User: The target is DNA polymerase V from Enterobacteriaceae, possibly a single domain.

Target sequence: MPRKSEVGAAFRAAIELNPKGYKCLRTTDFVRELRARNWPFNNSDANAWIRRYQPDFVDKTEGEGDNRYWILRNMGRVH

Starting nanobody, numbered sequentially: EVQLVESGGGLVQPGGSLRLSCAASGVTSKYNNMGWFRQAPGKGREFVATHKESEVLKRTNYADSVKGRFTISRDNAGNSVYLQMNSLRAEDTAVYYCLFFDTSESPGEPLGLYWGQGTQVTVSS

Predicted complex (target, then binder):
């Protein structure tokens, strides 16, 4: 069985920069990284995990479906 | 600590080409993003291009204003990123900044975003 610490590593590996320079990810990219680490999350599982453990990432998806667009909220940090 | 060194800027006529290079040192993670932003006088920093590398993802993104003219590439052996700029125009005049974004750190902290000192590109007839 893969270790739960690998879920966090998969999440980090899915993060990229969008054209505005914000840190972001797509649910399906997180699922791909999870599958490479033998975590068989579907999009719903991945979204639930993000909501639970990554509250600073906000769902900014412009449409429907379970492939959500998550953007790191920079609340409380100075840049 | 990650350090970024840009090179390749200069003065060029419209329609010309330049190739920017950025070498990153101190990088130990294979999970990172590298790329380019630019800043023209009196304007904010503008996205140009990024290249993401992770275990299963390899992706490039371009600003609409440079698609078809600029190509980002990465050294297979090193931590260098390049920006081939063709068909240059006056509006491409800016300081071009290399960026590095390490995604291997804990998600509970702000992920490190590193910038180079910039290299000037001037497109003038």
């Amino acid at each position: 069985m893969p270790r739960k610490s690998e879920v966090g590593a998969a999440f980090r590996a899915a993060i990229e920069l969008n054209p505005k320079g914000y840190k972001c990810l797509r649910t399906t990219d997180f699922v791909r990284e999870l599958r490479a680490r033998n975590w068989p999350f579907n999009n719903s599982d991945a979204n639930a995990w993000i909501r639970r453990y990554q509250p600073d990432f906000v769902d900014k998806t412009e449409g429907e479906g379970d492939n959500r667009y998550w953007i790191l909220r920079n609340m409380g940090r100075v840049h | 600590e990650v350090q970024l060194v840009e090179s390749g800027g200069g003065l060029v006529q419209p329609g010309g080409s330049l190739r920017l290079s950025c070498a990153a040192s101190g990088v130990t993670s294979k999970y990172n993003n590298m790329g380019w932003f630019r800043q023209a006088p009196g304007k904010g920093r503008e996205f140009v291009a990024t290249h993401k590398e992770s275990e299963v993802l390899k992706r490039t993104n371009y600003a609409d204003s440079v698609k078809g003219r600029f190509t980002i590439s990465r050294d297979n052996a090193g931590n260098s990123v390049y920006l081939q700029m063709n068909s240059l125009r006056a509006e491409d005049t800016a300081v071009y900044y290399c960026l590095f974004f390490d995604t291997s750190e804990s998600p509970g902290e702000p992920l490190g975003l590193y910038w180079g000192q910039g290299t000037q590109v001037t497109v003038s007839s």

All structures and binding outcomes here are computed rather than measured.

The first variant changes the binder's lysine 52 to arginine, phenylalanine 101 to glutamine and serine 104 to lysine. Lys52, in CDR2, hydrogen-bonds to the target's Ala13 and Ile15 backbone. In CDR3, Phe101 covers target Ile15 through Leu17 and Lys23, and Ser104's backbone bonds to target Arg12. Do these edits weaken predicted binding?

Advisor: Yes, they do. No reliable pose emerges, though disturbing Lys52's bonds and losing an aromatic ring could both contribute.

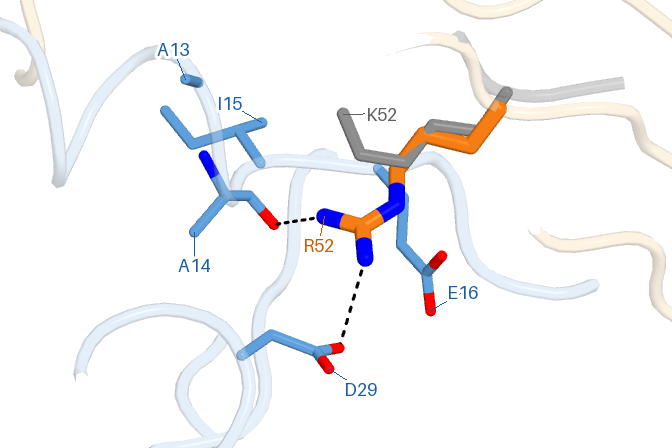
Lysine 52 to arginine near target Ala13 and Ile15, with the old side chain gray, the new orange and target residues blue. The close-ups each come from a single predicted structure, whose polar contacts are dashed; the text goes by what most predictions agree on, which may be fewer bonds.

User: Suppose asparagine 33 to tyrosine and glutamate 55 to arginine were present. Asn33, in CDR1, touches target Glu16, and Glu55, in CDR2, salt-bridges target Arg37. Would predicted binding be poorer?

Advisor: Yes, poorer, with no dependable pose. Tyrosine's bulk or the reversed charge could be responsible.

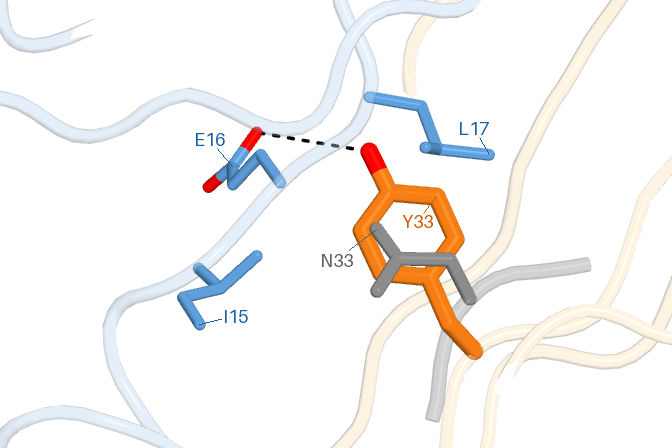
Asparagine 33 to tyrosine near target Ile15, Glu16 and Leu17.

User: From the same starting contacts, take asparagine 33 to valine, glutamate 55 to arginine and phenylalanine 101 to leucine. Does this variant retain, exceed or fall short of the starting design's predicted binding?

Advisor: It far exceeds it, becoming the best design so far. Val33 grazes the target, Leu101 rests against target Leu17 and Lys23, and Arg55 meets target Ala36 and Arg37 despite the like charge. Compact hydrophobic residues may suit the strand around Leu17, though no edit is isolated. Tyrosine now looks the likelier culprit in the previous variant.

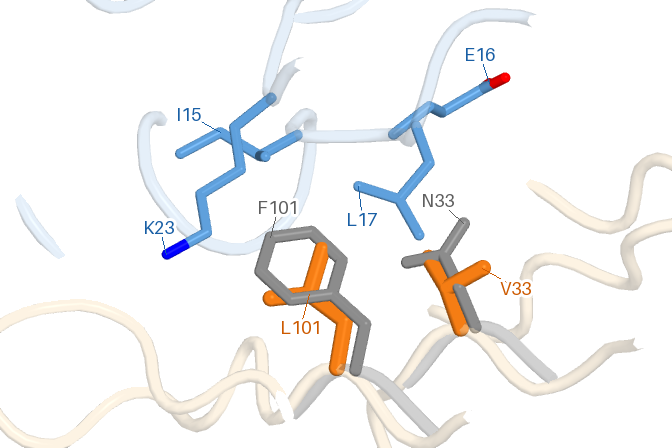
Phenylalanine 101 to leucine and asparagine 33 to valine near target Leu17 and Lys23.

User: Arg55 lies against target Ala36 and Arg37, and Leu57 against target Ala14, Asp29 and Glu33. Do arginine 55 to glutamine and leucine 57 to asparagine weaken predicted binding?

Advisor: Yes. Asn57 hydrogen-bonds to target Asp29, Arg32 and Glu33, but Gln55 only brushes the helix. The new bonds may not repay the lost nonpolar contact.

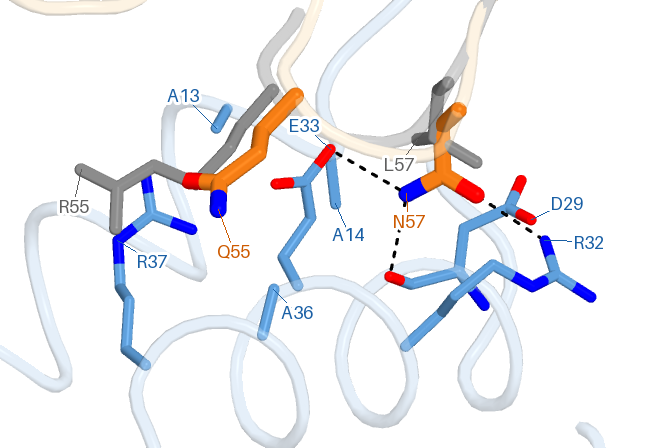
Leucine 57 to asparagine and arginine 55 to glutamine near target Asp29, Glu33 and Arg37.

User: Suppose we had lysine 52 to leucine, arginine 59 to asparagine and serine 104 to tryptophan. Lys52 and Ser104 make their original hydrogen bonds, and Arg59, in CDR2, salt-bridges target Glu16 and Asp29. Would predicted binding be poorer?

Advisor: Yes, far poorer, and the pose is uncertain. Leucine cannot replace lysine's hydrogen bonds, nor asparagine the salt bridges, so two anchors probably go together.

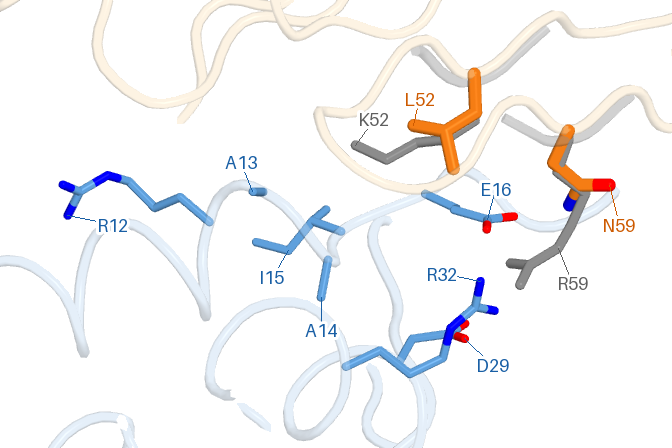
Lysine 52 to leucine and arginine 59 to asparagine near target Glu16 and Asp29, overlaid on the earlier pose.

User: Leu57 touches target Ala14, Asp29 and Glu33. Leu111, in CDR3, touches target Arg12, Ile15 and Lys23, bonding to Lys23 through its backbone. How does predicted binding compare after leucine 57 to arginine and leucine 111 to threonine?

Advisor: It falls far short. Arg57 sits near the target's similarly charged Arg32, and Thr111 scarcely reaches Lys23. Repulsion and lost hydrophobic contact are plausible causes.

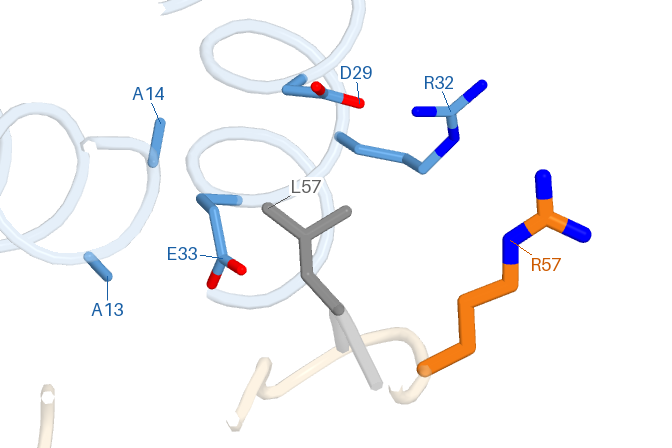
Leucine 57 to arginine near target Asp29, Arg32 and Glu33.

User: Ser54, in CDR2, hydrogen-bonds to target Glu33, and Ser104 to target Arg12. Do serine 54 to asparagine and serine 104 to glycine weaken predicted binding?

Advisor: Yes. Asn54 keeps its bond and adds one to the target's Ala13 backbone, but Gly104 loses its bond and Arg55 leaves target Arg37. Glycine may loosen CDR3.

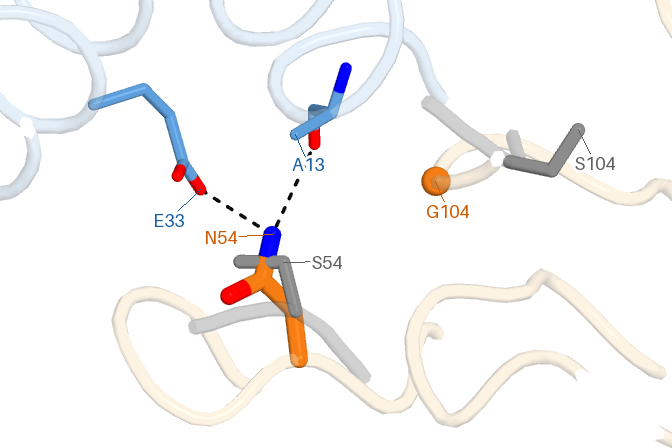
Serine 54 to asparagine and serine 104 to glycine, with target Ala13 and Glu33.

User: Suppose valine 56 to asparagine and leucine 99 to histidine were present. Val56, in CDR2, touches target Arg32 and Glu33, and Leu99, in CDR3, touches target Leu17. Would predicted binding be poorer?

Advisor: Yes, much poorer. His99 still meets Leu17, but Asn56 keeps only Arg32, and Leu57 loses target Asp29 and Glu33. CDR2 seems less well seated, and polar histidine may suit Leu17 badly.

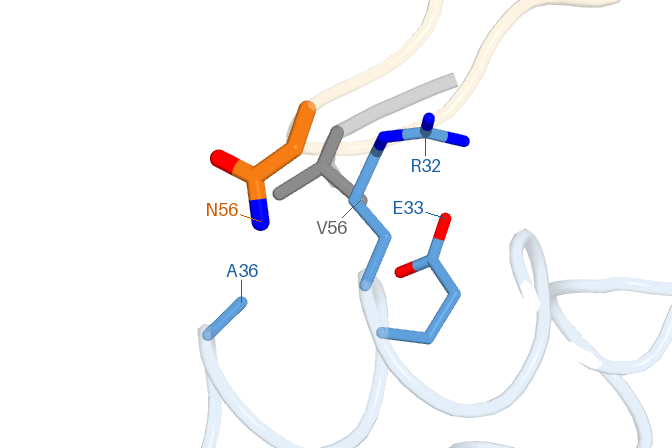
Valine 56 to asparagine near target Arg32, Glu33 and Ala36.

User: Arg55 touches target Ala36 and Arg37. Glu105, in CDR3, now touches target Ala9 and salt-bridges Arg37. Where do arginine 55 to glycine and glutamate 105 to aspartate leave predicted binding?

Advisor: Below the best design so far. Gly55 makes no lasting contact, and Asp105 keeps only Ala9, probably being too short to reach Arg37.

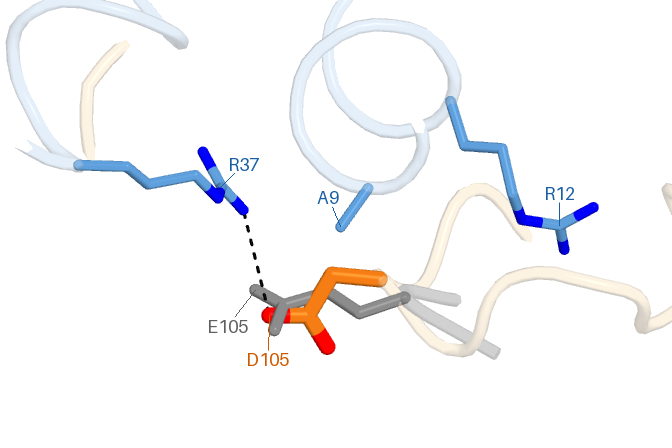
Glutamate 105 to aspartate near target Ala9, Arg12 and Arg37.

User: With Glu105 paired to target Arg37 and Leu111 against target Arg12, Ile15 and Lys23, do glutamate 105 to tryptophan and leucine 111 to methionine weaken predicted binding?

Advisor: Yes. Trp105 bonds to Arg12 through its backbone but cannot form the salt bridge, and Met111 touches only Lys23. Either loss could matter.

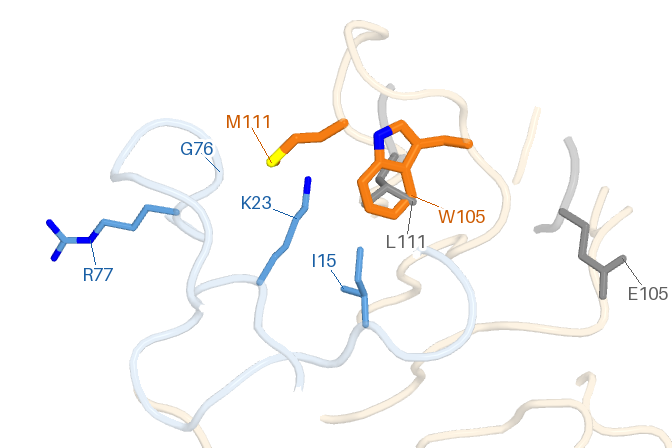
Leucine 111 to methionine and glutamate 105 to tryptophan, with target Ile15 and Lys23 and the old binder overlaid on the new pose.

User: Suppose we had leucine 57 to isoleucine and serine 106 to asparagine. Leu57 touches target Ala14, Asp29 and Glu33, and Ser106, in CDR3, makes a backbone bond to target Arg12. Would predicted binding be poorer?

Advisor: No, better, making this the best design so far. Ile57 keeps Asp29 and Glu33, Asn106 has no stable contact, and Lys52 gains contact with target Ile15. These contacts don't clearly explain the gain.

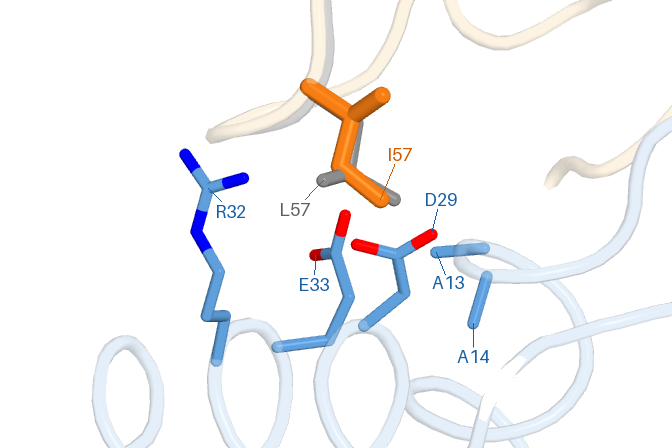
Leucine 57 to isoleucine near target Ala14, Asp29 and Glu33.

User: Ser54 bonds to target Glu33, while Pro110, in CDR3, skims target Arg12. Is predicted binding retained after serine 54 to arginine and proline 110 to arginine?

Advisor: It falls far short, with no trustworthy pose. Arginine may be too large at 54, and losing proline may relax the loop.

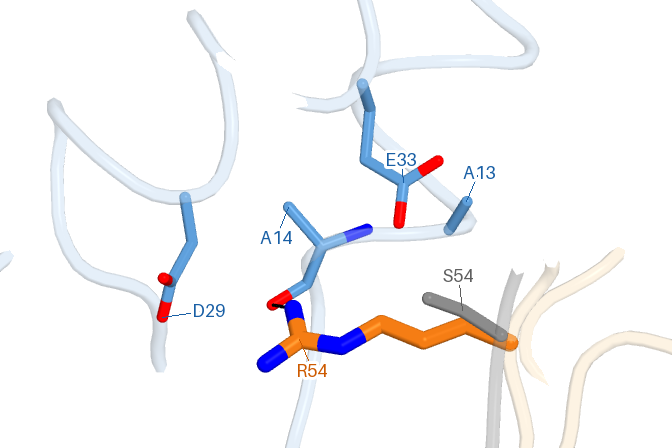
Serine 54 to arginine near target Ala13 and Glu33.

User: Val56 touches target Arg32 and Glu33, with a backbone bond to Arg32, while Gly108, in CDR3, has no regular partner. Do valine 56 to threonine and glycine 108 to arginine weaken predicted binding?

Advisor: No, they strengthen it, giving a new best design so far. Thr56 touches both residues and bonds to Glu33 through backbone and side chain, while Arg108 stays unengaged. Threonine adds a hydroxyl to valine's shape, which plausibly helps, though the edits aren't separated.

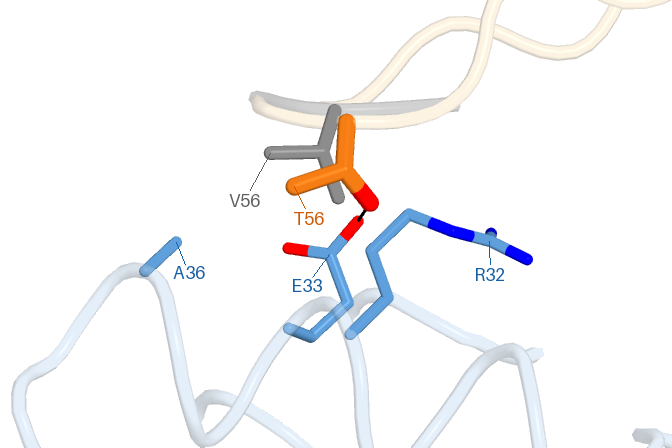
Valine 56 to threonine near target Arg32 and Glu33.

User: Suppose we had isoleucine 57 to leucine, leucine 101 to tyrosine and glutamate 105 to arginine. On the target, Ile57 touches Asp29, Leu101 touches Leu17 and Lys23, and Glu105 engages Ala9, Arg12 and Arg37. Would predicted binding be poorer?

Advisor: Yes, far poorer, and the pose shifts. Leu57 keeps Asp29 and Tyr101 adds Ile15, but Arg105 only grazes Arg12. A positive charge probably fits badly near two target arginines, and tyrosine's bulk may displace the binder.

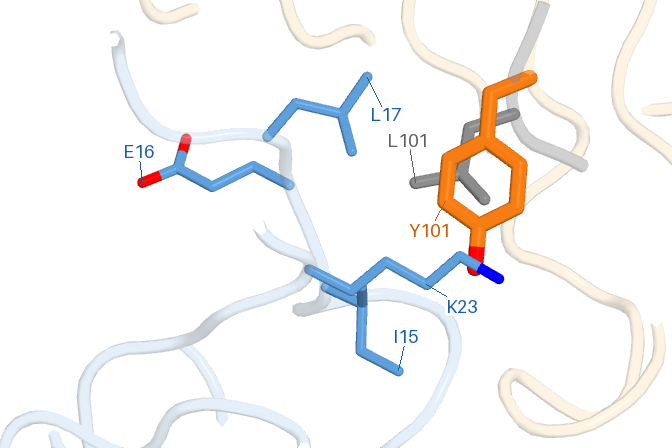
Leucine 101 to tyrosine near target Ile15, Leu17 and Lys23.

User: Leu101 touches target Leu17 and Lys23, and Ser104 now only brushes target Arg12. How does predicted binding compare after leucine 101 to proline and serine 104 to histidine?

Advisor: It falls far short. Both positions keep their partners, but the binder shifts and Glu105 loses its salt bridge. Proline may distort the CDR3 backbone.

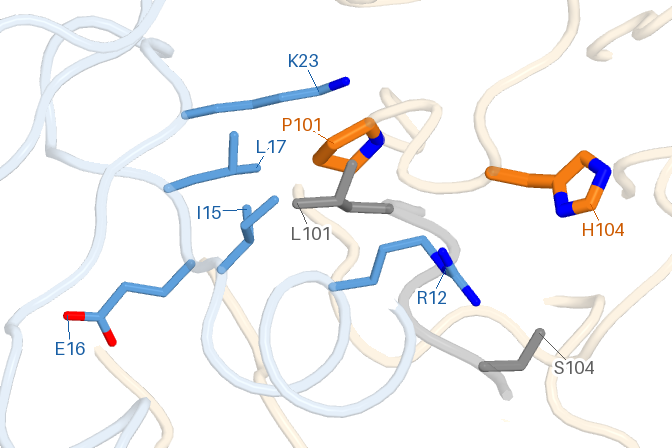
Leucine 101 to proline and serine 104 to histidine near target Arg12, Leu17 and Lys23.

User: On the target, Ser54 touches Ala13 and bonds to Glu33, Arg55 touches Arg37, and CDR3's Leu113 skims Leu17 and Lys23. Do serine 54 to proline, arginine 55 to glutamine and leucine 113 to threonine weaken predicted binding?

Advisor: Yes, greatly. Thr113 meets target Val78, but Pro54 loses the bond, Gln55 disengages and Thr56 loses much of its contact. Proline, rigid and lacking a hydroxyl, may unseat CDR2.

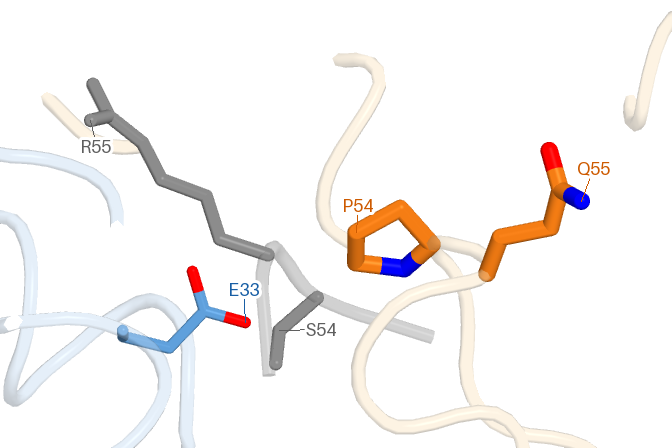
Arginine 55 to glutamine and serine 54 to proline near target Glu33, with the old binder overlaid on the new pose.

User: Suppose glutamate 105 to histidine and proline 107 to glycine were present. Glu105 engages target Ala9, Arg12 and Arg37, and Pro107, in CDR3, rests against Arg12. Would predicted binding be poorer?

Advisor: Yes. Both replacements make only glancing contact. The lost salt bridge and a floppier loop are likely reasons.

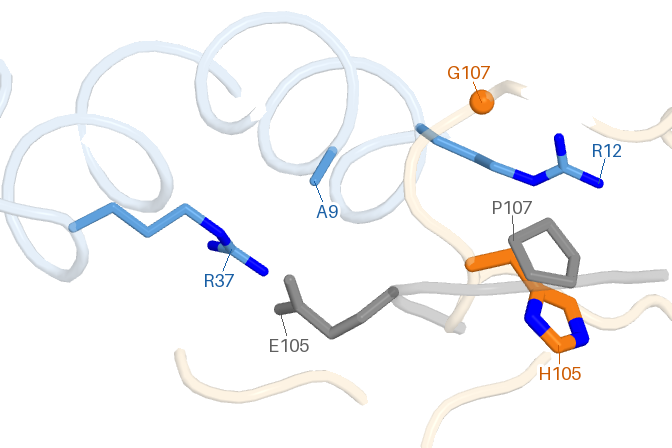
Glutamate 105 to histidine and proline 107 to glycine near target Arg12 and Arg37.

User: Asn32, in CDR1, has no lasting contact, Thr56 bonds to target Glu33, and Pro107 touches target Arg12. Is predicted binding retained after asparagine 32 to leucine, threonine 56 to valine and proline 107 to serine?

Advisor: It falls short. Leu32 and Ser107 are unengaged, Val56 trades the Glu33 bonds for a backbone bond to target Arg32, and Glu105's salt bridge disappears. This fits useful roles for threonine and proline without isolating either.

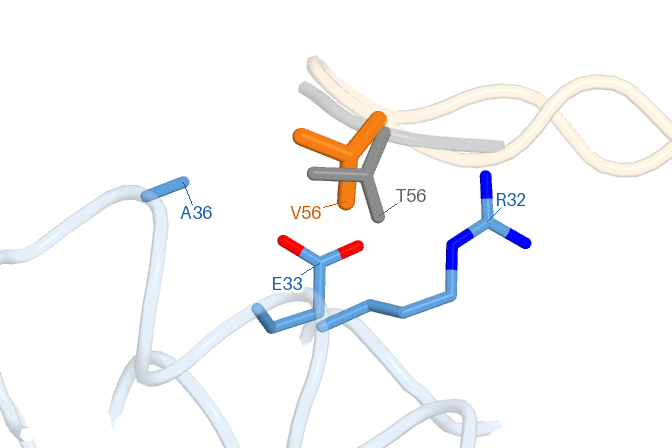
Threonine 56 to valine near target Arg32 and Glu33.

User: Arg55 touches target Arg37, and Arg59 salt-bridges target Glu16 and Asp29. Do arginine 55 to glutamine and arginine 59 to lysine weaken predicted binding?

Advisor: Yes, greatly. Gln55 touches target Ala36 instead, and Lys59 pairs only with Glu16. Arginine's broad charged tip probably spans both acids better.

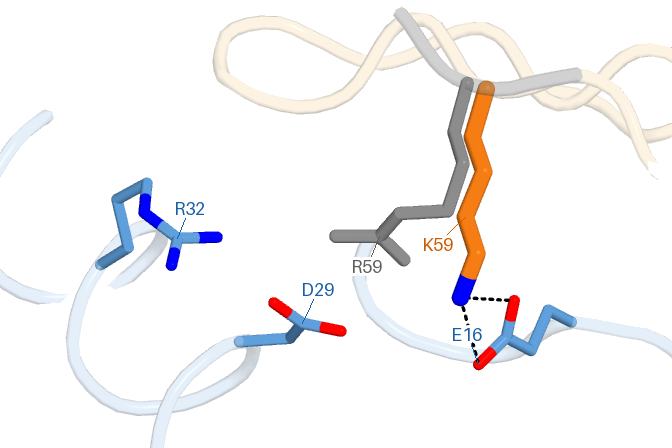
Arginine 59 to lysine near target Glu16, Asp29 and Arg32.

User: Which design is best overall, and what does this target want?

Advisor: The variant that adds Thr56 and Arg108 to the earlier Val33, Arg55, Leu101, Ile57 and Asn106. It is predicted to bind far better than the start, with a confidently modelled interface.

Final sequence: EVQLVESGGGLVQPGGSLRLSCAASGVTSKYNVMGWFRQAPGKGREFVATHKESRTIKRTNYADSVKGRFTISRDNAGNSVYLQMNSLRAEDTAVYYCLFLDTSENPREPLGLYWGQGTQVTVSS

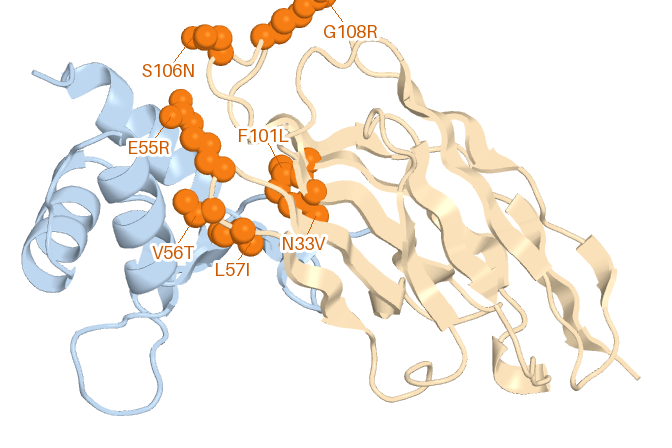
The final complex, with the target pale blue, the binder pale orange and changed side chains as orange spheres.

In CDR2, the predictions favor Lys52 bonding to the target's Ala13 and Ile15 backbone, small hydroxyl residues at 54 and 56 for target Glu33, and Arg59 spanning target Glu16 and Asp29. They also favor hydrophobic isoleucine at 57 and, despite its charge, arginine at 55.

In CDR3, they favor leucines at 99, 101 and 111 over target Ile15, Leu17 and Lys23, glutamate at 105 to reach target Arg37, and proline at 107 against target Arg12.

They disfavor bulk at binder positions 33 and 54, proline at 54 or 101, and positive charge at 57 or 105. Since the edits come in groups, each single-position preference remains an inference.